# A nanobody interface with a RelE/StbE family toxin

The target was a bacterial mRNA interferase toxin of the RelE/StbE family, from a type II toxin-antitoxin system.

Target sequence: MVWTINYSDRALKSLRKMDKQNARRIVDFMDLRIAVAADPRQSGKPLKGELGEFWRYRVGDYRILCEIRDDELVILAATIGHRREVYD

Starting nanobody, numbered sequentially along its chain: EVQLVESGGGVVQPGGSLRLSCAASGFTFSNFNMHWVRQAPGKGPEWVSSIRDDGSTKLYADSVKGRFTISRDNSKNTLYLQMNSLRPEDTALYYCARTKPFDTDFVLRNSVVDYSSQGTLVTVSS

Backbone model:
Amino acid sequence: MVWTINYSDRALKSLRKMDKQNARRIVDFMDLRIAVAADPRQSGKPLKGELGEFWRYRVGDYRILCEIRDDELVILAATIGHRREVYD
Amino acid sequence: EVQLVESGGGVVQPGGSLRLSCAASGFTFSNFNMHWVRQAPGKGPEWVSSIRDDGSTKLYADSVKGRFTISRDNSKNTLYLQMNSLRPEDTALYYCARTKPFDTDFVLRNSVVDYSSQGTLVTVSS
């Protein structure tokens, strides 16, 4: 089972702002590990917010907040932030 | 026509080794990330290992780390999995898959995914 990885406009902006090495590490993690996971919830942790529930992954000092859409086999990376930043 | 054909499976004793191959045709192999996935009898698919299109990044499931080695030869359009120190729990149907890498210029937003329909069977038993 293989998942389509989409990035929100906010997540893309974050990837473009960070240094290339960290952006590559995040993209490689999503492309190489998460996209082909039979169960993408086997790693990471659930995070529930006011507008719904998300799944959070960690790559180095960064957190990747994802929405997992099982019926479409899509994982949307909604936000990407440094671990010491306040999620807006 | 995209084809991924696995081979190299068989019956082996615990502690033994096998080398799996995945021969690719019908696409530019060097433009794709490649993956090994396995499915044990009565269980769902389990990701095993992945390798970046240029071979520079390799990832492994915790259950196989240190025992399995993924590699690719882009000149031969072939993906490999060297499996050492095999255990009964490694018994499964193994198959390869390709994914289109996300463009580092952030132009391509979606991954395109194809995988083999057959796989190669690995049985580890005494």

All structures and effects on binding described here were computational predictions, not measurements.

## The binder's CDR3 loop

T104L/S111I was predicted to bind about as well as the starting design, which remained the reference, the best design so far. Binder Thr104 had lacked a steady contact, whereas Leu104 packed against target Leu15. However, Ile111 lost the faint contacts of Ser111, and binder Phe106 lost its backbone hydrogen bond to target Arg16. Gains and losses may have cancelled.

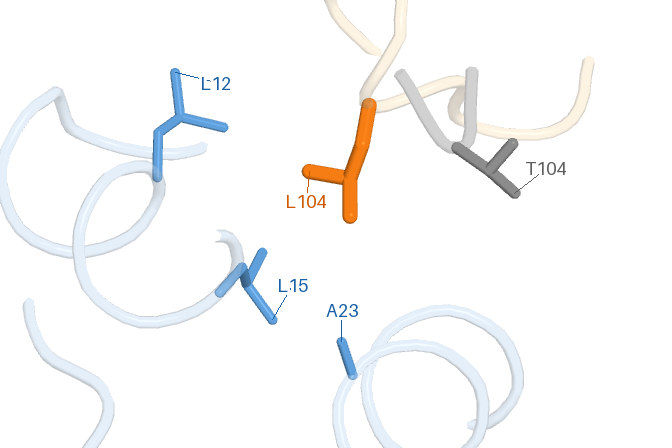
T104L is shown with the old side chain gray, the new one orange, and target Leu12, Leu15 and Ala23 blue. Dashes in these pictures mark polar contacts in a single prediction; the text counts only contacts that most of the models share.

With R109V/S111I, predicted binding dropped. Binder Arg109 had formed a salt bridge with target Asp9, which valine cannot make, and isoleucine removed a hydroxyl near target Ile5 and Asp31. Either loss could have mattered, but the variant had no reliable pose to examine.

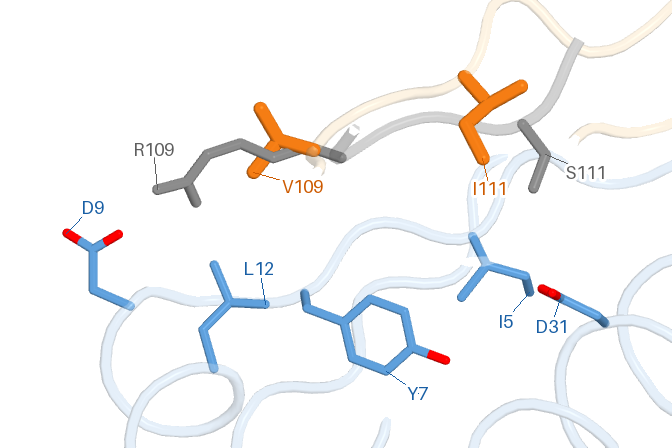
R109V/S111I is shown with target Ile5, Tyr7, Asp9, Leu12 and Asp31.

## CDR2 and binder position 102

R52D/F102L weakened modelled binding. Binder Arg52 had formed a salt bridge with target Asp28, while Phe102 had rested on target Tyr7, Leu12 and Val27. The variant could not be placed confidently. Aspartate may have repelled Asp28, and leucine may have covered the hydrophobic patch less well.

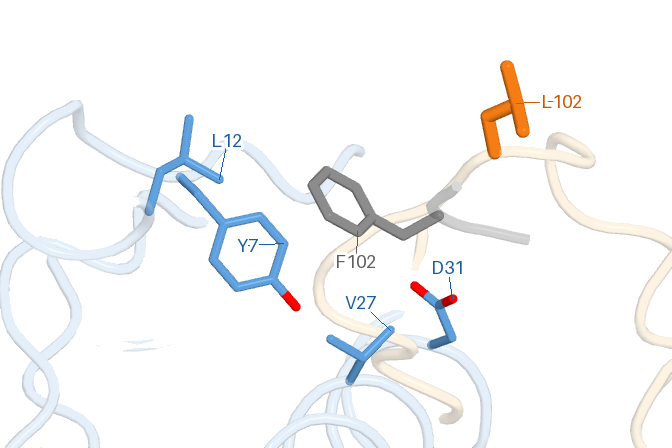
F102L is laid onto the earlier pose, beside target Tyr7, Leu12, Val27 and Asp31.

The binder with R52I/S56D was expected to bind less tightly than the reference. Isoleucine removed a positive charge near target Arg24, but also the salt bridge to target Asp28. Binder Ser56 had had no steady partner. The new pose was uncertain, though the result suggested that the salt bridge was worth the nearby repulsion.

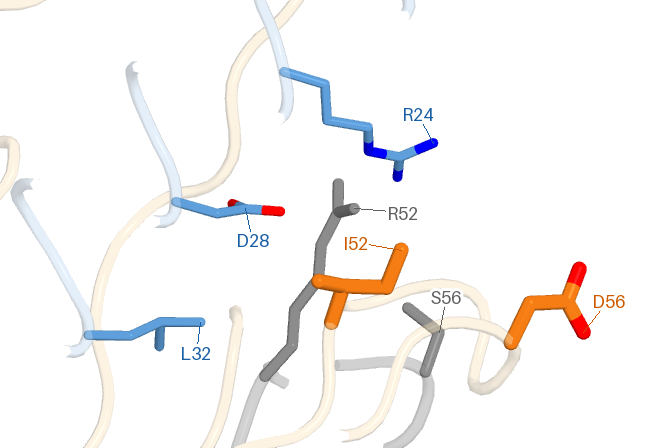
R52I/S56D is shown with target Arg24, Asp28 and Leu32.

With D54F/F102A installed, the nanobody was predicted to be an inferior binder. Binder Asp54 had made no lasting contact, whereas alanine removed the ring lying on target Tyr7, Leu12 and Val27. That loss seemed the likelier cause, although no dependable pose emerged.

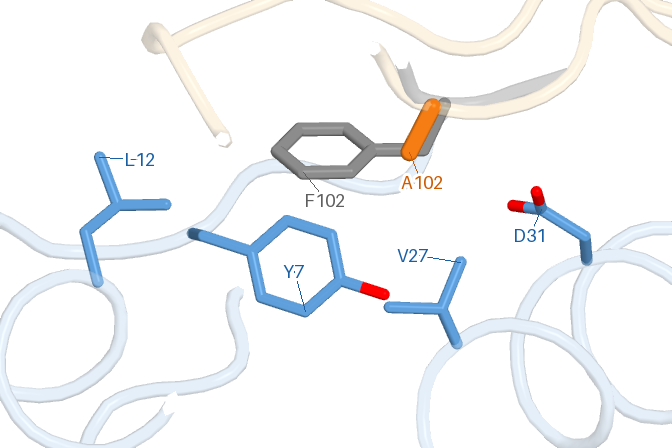
F102A is shown with target Tyr7, Leu12, Val27 and Asp31.

## The face of the target's helices

With T104L/F106N, predicted binding ranked above the reference, and both changes were carried forward. Binder Leu104 gained packing against target Leu15, while Asn106 gave up the contacts of Phe106 with target Leu15 and Arg16. The pose shifted: binder Leu59 reached target Arg33, and binder Arg109 lost its salt bridge. Position 104 apparently took over the hydrophobic role of 106, but neither change could be credited alone.

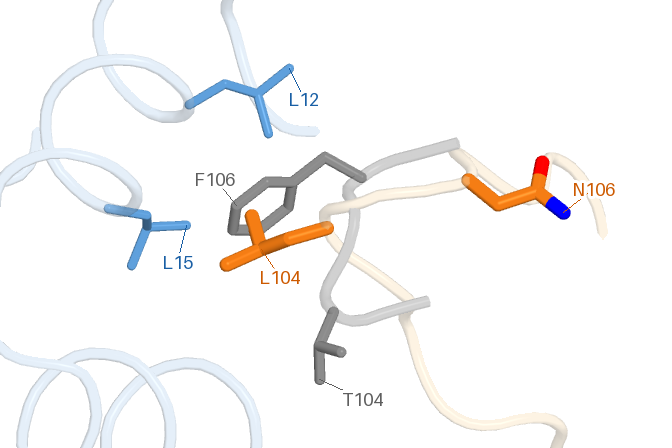
T104L/F106N is shown with target Leu12 and Leu15, the old binder laid onto the new pose.

R52S/F102M was placed far below the new reference in predicted binding. Serine could not replace the salt bridge from binder Arg52 to target Asp28, and flexible methionine probably substituted poorly for a flat ring against target Tyr7, Leu12 and Val27. The new contacts could not be assigned confidently.

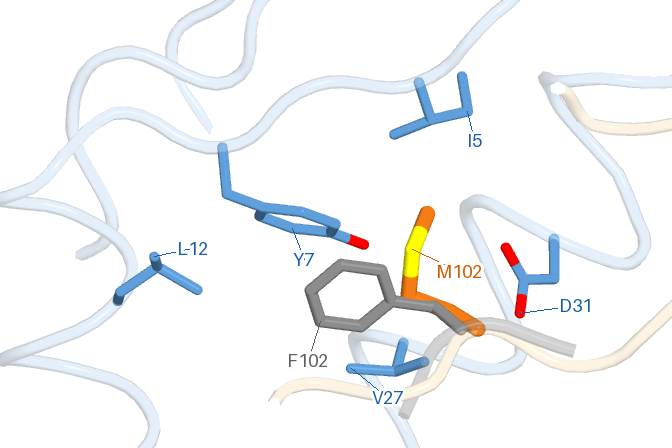
F102M is shown with target Ile5, Tyr7, Leu12, Val27 and Asp31.

Given L59V/F102W, computed binding dropped sharply. Binder Leu59 had packed against target Leu32 and Arg33, but the shorter valine only grazed Leu32. Binder Trp102 kept target Tyr7 and Leu12 and reached Leu15, yet lost Val27 and the backbone hydrogen bond to Asp31. The hydrogen bond from binder Thr57 to target Asp28 also disappeared, suggesting a poorer fit beyond the changed positions.

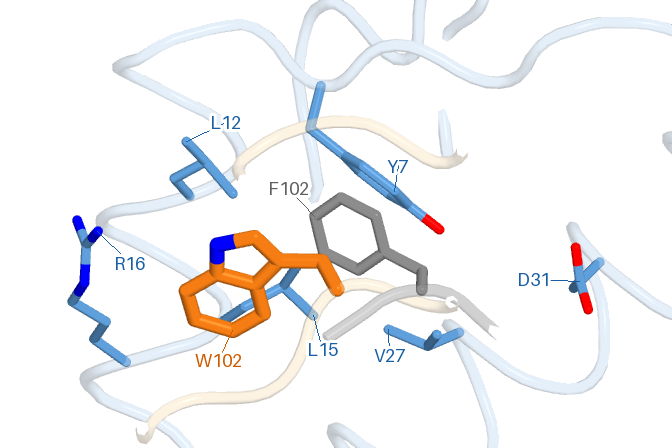
F102W is shown with target Tyr7, Leu12, Leu15, Arg16, Val27 and Asp31.

N106F/R109V weakened predicted binding. The restored binder Phe106 did not recover its original contacts, and Val109, replacing an arginine that no longer had a partner, only brushed target Ile5. The contacts did not explain the decline.

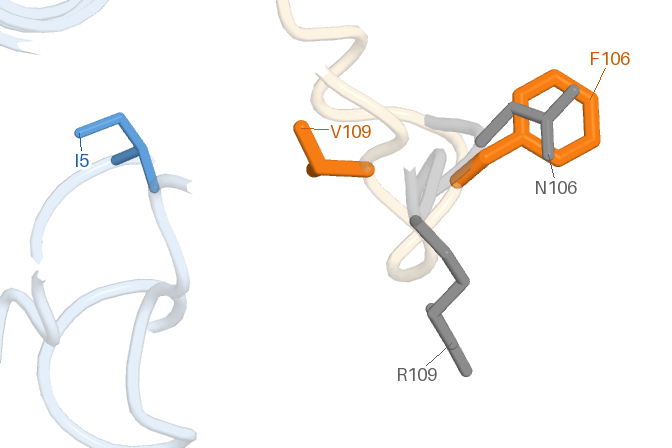
N106F/R109V is shown with target Ile5.

The binder with L104I/N106P was expected to bind less tightly than the reference. Binder Leu104 had packed against target Leu15, whereas Ile104 barely reached target Arg16, and position 106 stayed out of steady contact. Isoleucine branches closer to the backbone and proline restricts it, so either could have compromised the loop's fit.

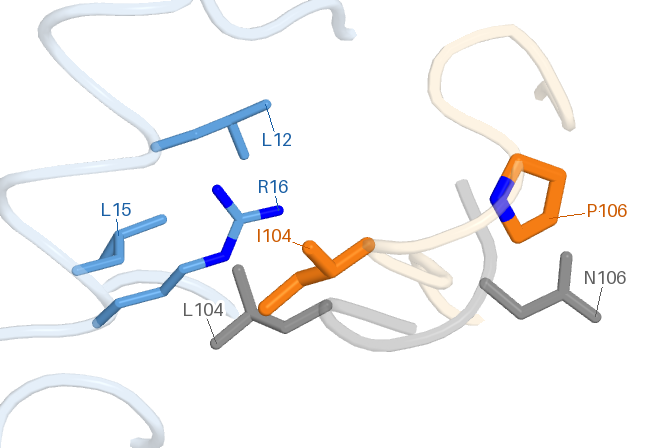
L104I/N106P is shown with target Leu12, Leu15 and Arg16.

## The region around target Asp31

With T99N/R109V installed, the nanobody was predicted to be a superior binder and became the reference. Binder Thr99 had only skimmed target Asp31 and Val36, while Asn99 hydrogen-bonded to the Asp31 backbone. Binder Val109 made no steady contact. Elsewhere, binder Ser56 gained a hydrogen bond to target Arg24, and binder Val113 packed against target Val36. The longer reach of the asparagine amide plausibly helped, though it was not tested alone.

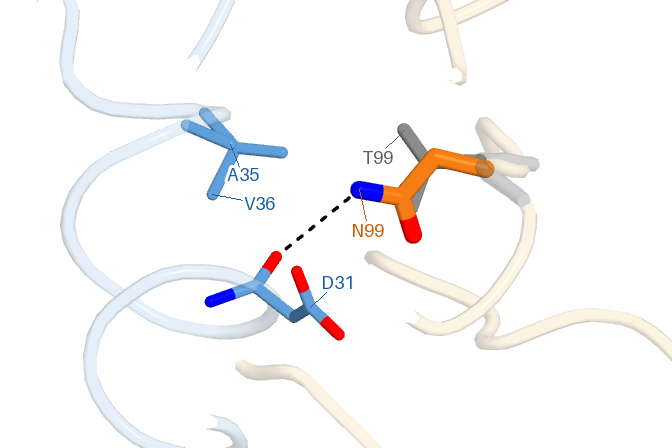
T99N is shown with target Asp31, Ala35 and Val36.

With N99I/Y115R, modelled binding ranked far below the reference. An isoleucine side chain cannot donate the hydrogen bond that binder Asn99 had made to target Asp31. Arginine also put a charge where binder Tyr115 had lightly touched target Met1, Val2 and Val36. Without a trustworthy pose, both remained possible causes.

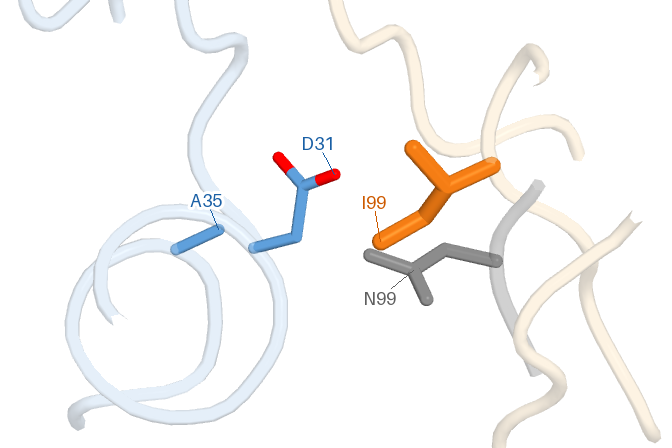
N99I is shown with target Asp31 and Ala35.

P101N/V107Q fell far below the reference in the predictions. Binder Asn101, like the proline, made only glancing contact, and Gln107 still packed against target Leu12 as valine had. Binder Thr57 lost its packing against target Asp28. These small differences did not explain so large a drop, although removing proline may have loosened the loop.

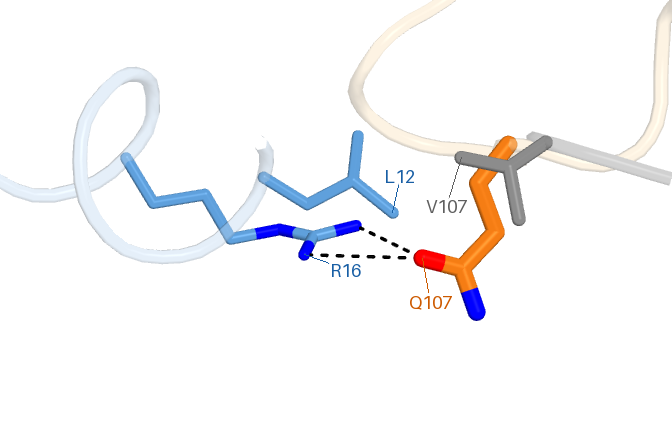
V107Q is shown with target Leu12 and Arg16.

Given F102Y/V113I, predicted binding dropped. In a shifted pose, binder Tyr102 left target Tyr7 and Leu12 to lie against Ala23, Arg24 and Val27, while Ile113 lost the valine's contacts with target Ala35 and Val36. New polar contacts included a salt bridge from binder Asp53 to target Arg24, but binder His35 and Trp47 lost packing. The polar gains apparently did not repay those losses.

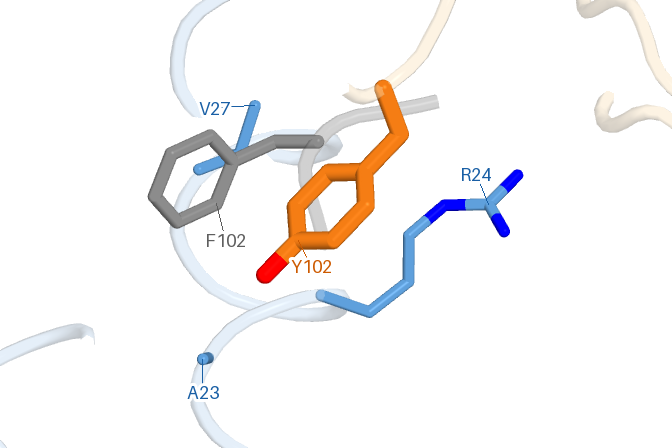
F102Y is shown with target Ala23, Arg24 and Val27, the old binder laid onto the new pose.

## The surfaces around target Leu32 and Leu12

S50R/N110F greatly weakened computed binding. Binder Ser50 had packed against target Leu32 and hydrogen-bonded to its backbone, whereas Asn110 had scarcely touched target Thr4 and Asn6. No convincing pose was found. Arginine was plausibly too large for the serine's site, though Phe110 may have contributed.

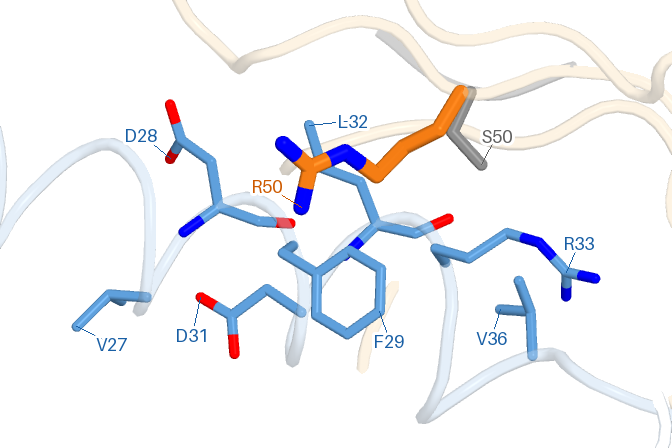
S50R is laid onto the earlier pose, with target residues including Asp28, Asp31, Leu32, Arg33 and Val36.

The binder with T57R/F102K was expected to bind far less tightly than the reference. Binder Thr57 had hydrogen-bonded to target Asp28 and packed against Asp28 and Leu32, a close fit that arginine might not reproduce despite its complementary charge. Lysine at 102 probably suited the hydrophobic patch poorly. The variant's placement remained unresolved.

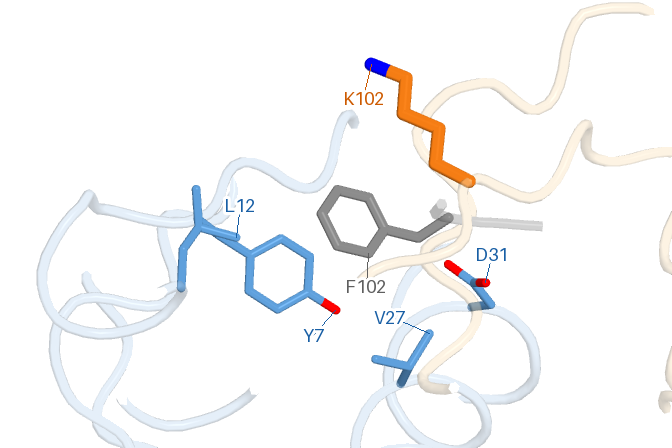
F102K is laid onto the earlier pose, beside target Tyr7, Leu12, Val27 and Asp31.

With S56W/F102N installed, the nanobody was predicted to be a far inferior binder. Binder Trp56 lost the serine's hydrogen bond to target Arg24. Binder Asn102 formed hydrogen bonds with target Arg24 and Asp31 but abandoned Tyr7, Leu12 and Val27. Binder Leu104 gained packing against target Ala23 and Val27 while losing its backbone hydrogen bond to Arg16. Again, new contacts seemed unable to make up for those lost.

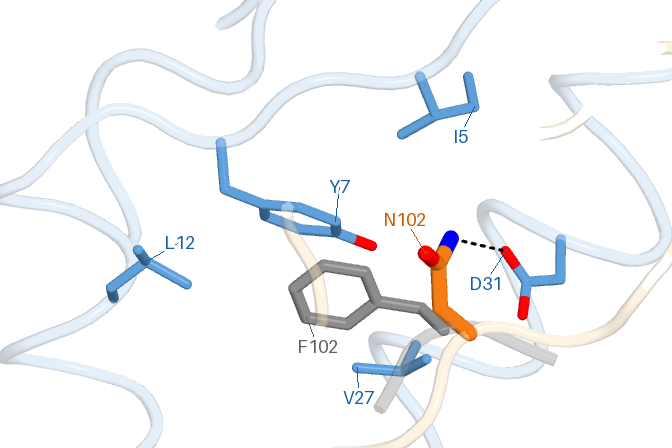
F102N is shown with target Ile5, Tyr7, Leu12, Val27 and Asp31.

With L104F/V107D, predicted binding ranked above the reference, and both changes were kept. Binder Leu104 had packed against target Leu15 and made a backbone hydrogen bond to Arg16, whereas Phe104 lay across Leu12, Leu15 and Arg16. Binder Asp107 gave up the valine's contact with target Leu12, which binder Val109 now reached. Binder Phe102 added target Leu15, and binder Ser111 formed a backbone-to-backbone hydrogen bond with target Ile5. The broader ring may have settled the loop, but its effect was not separated from that of Asp107.

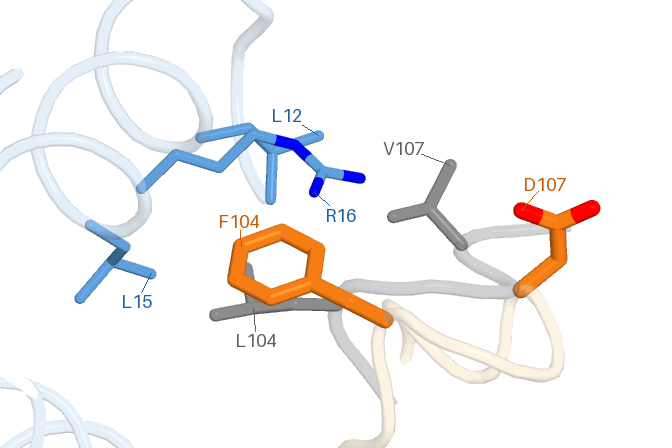
L104F/V107D is shown with target Leu12, Leu15 and Arg16.

## The whole interface

That variant was the best overall, differing from the start by T99N/T104F/F106N/V107D/R109V. It was predicted to bind far better than the starting nanobody, and its interface was modelled with confidence.

Final sequence: EVQLVESGGGVVQPGGSLRLSCAASGFTFSNFNMHWVRQAPGKGPEWVSSIRDDGSTKLYADSVKGRFTISRDNSKNTLYLQMNSLRPEDTALYYCARNKPFDFDNDLVNSVVDYSSQGTLVTVSS

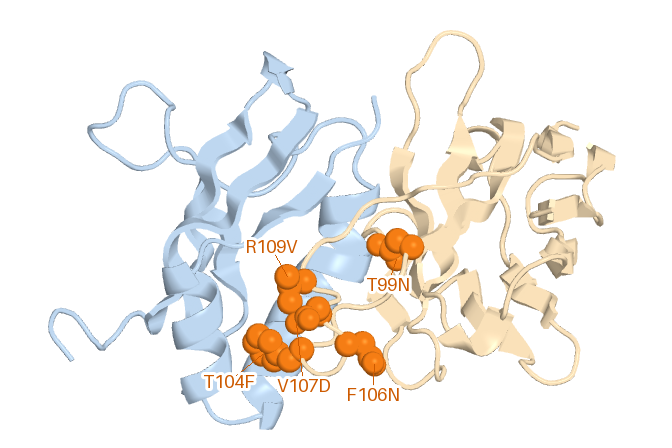
The final complex is shown with the target pale blue, the binder pale orange, and side chains that differ from the start as orange spheres.

The predictions favored phenylalanines at binder positions 102 and 104, together covering target Tyr7, Leu12, Leu15, Arg16 and Val27. A second surface, around target Leu32 and Val36, was covered by binder Asn33, His35, Trp47, Leu59 and Val113.

Around this packing, they favored a positive Arg52 opposite target Asp28, along with compact hydrogen-bonding side chains. Binder Ser50 bonded to the target Leu32 backbone, Ser56 to target Arg24, Thr57 to target Asp28, and Asn99 and Ser111 to target Asp31. Binder positions 106 and 107 accepted polar residues without steady contacts, and the original salt bridge at 109 was dispensable in the later pose.

The predictions disfavored variants that replaced binder Phe102, Arg52 or Pro101, put bulky residues at 50, 56 or 57, shortened Leu59, or placed isoleucine at 99, 104 or 113. Because every variant carried two changes, these preferences were inferences. The most consistent was to keep Phe102, since every variant replacing it, even with another aromatic residue, was predicted to bind worse.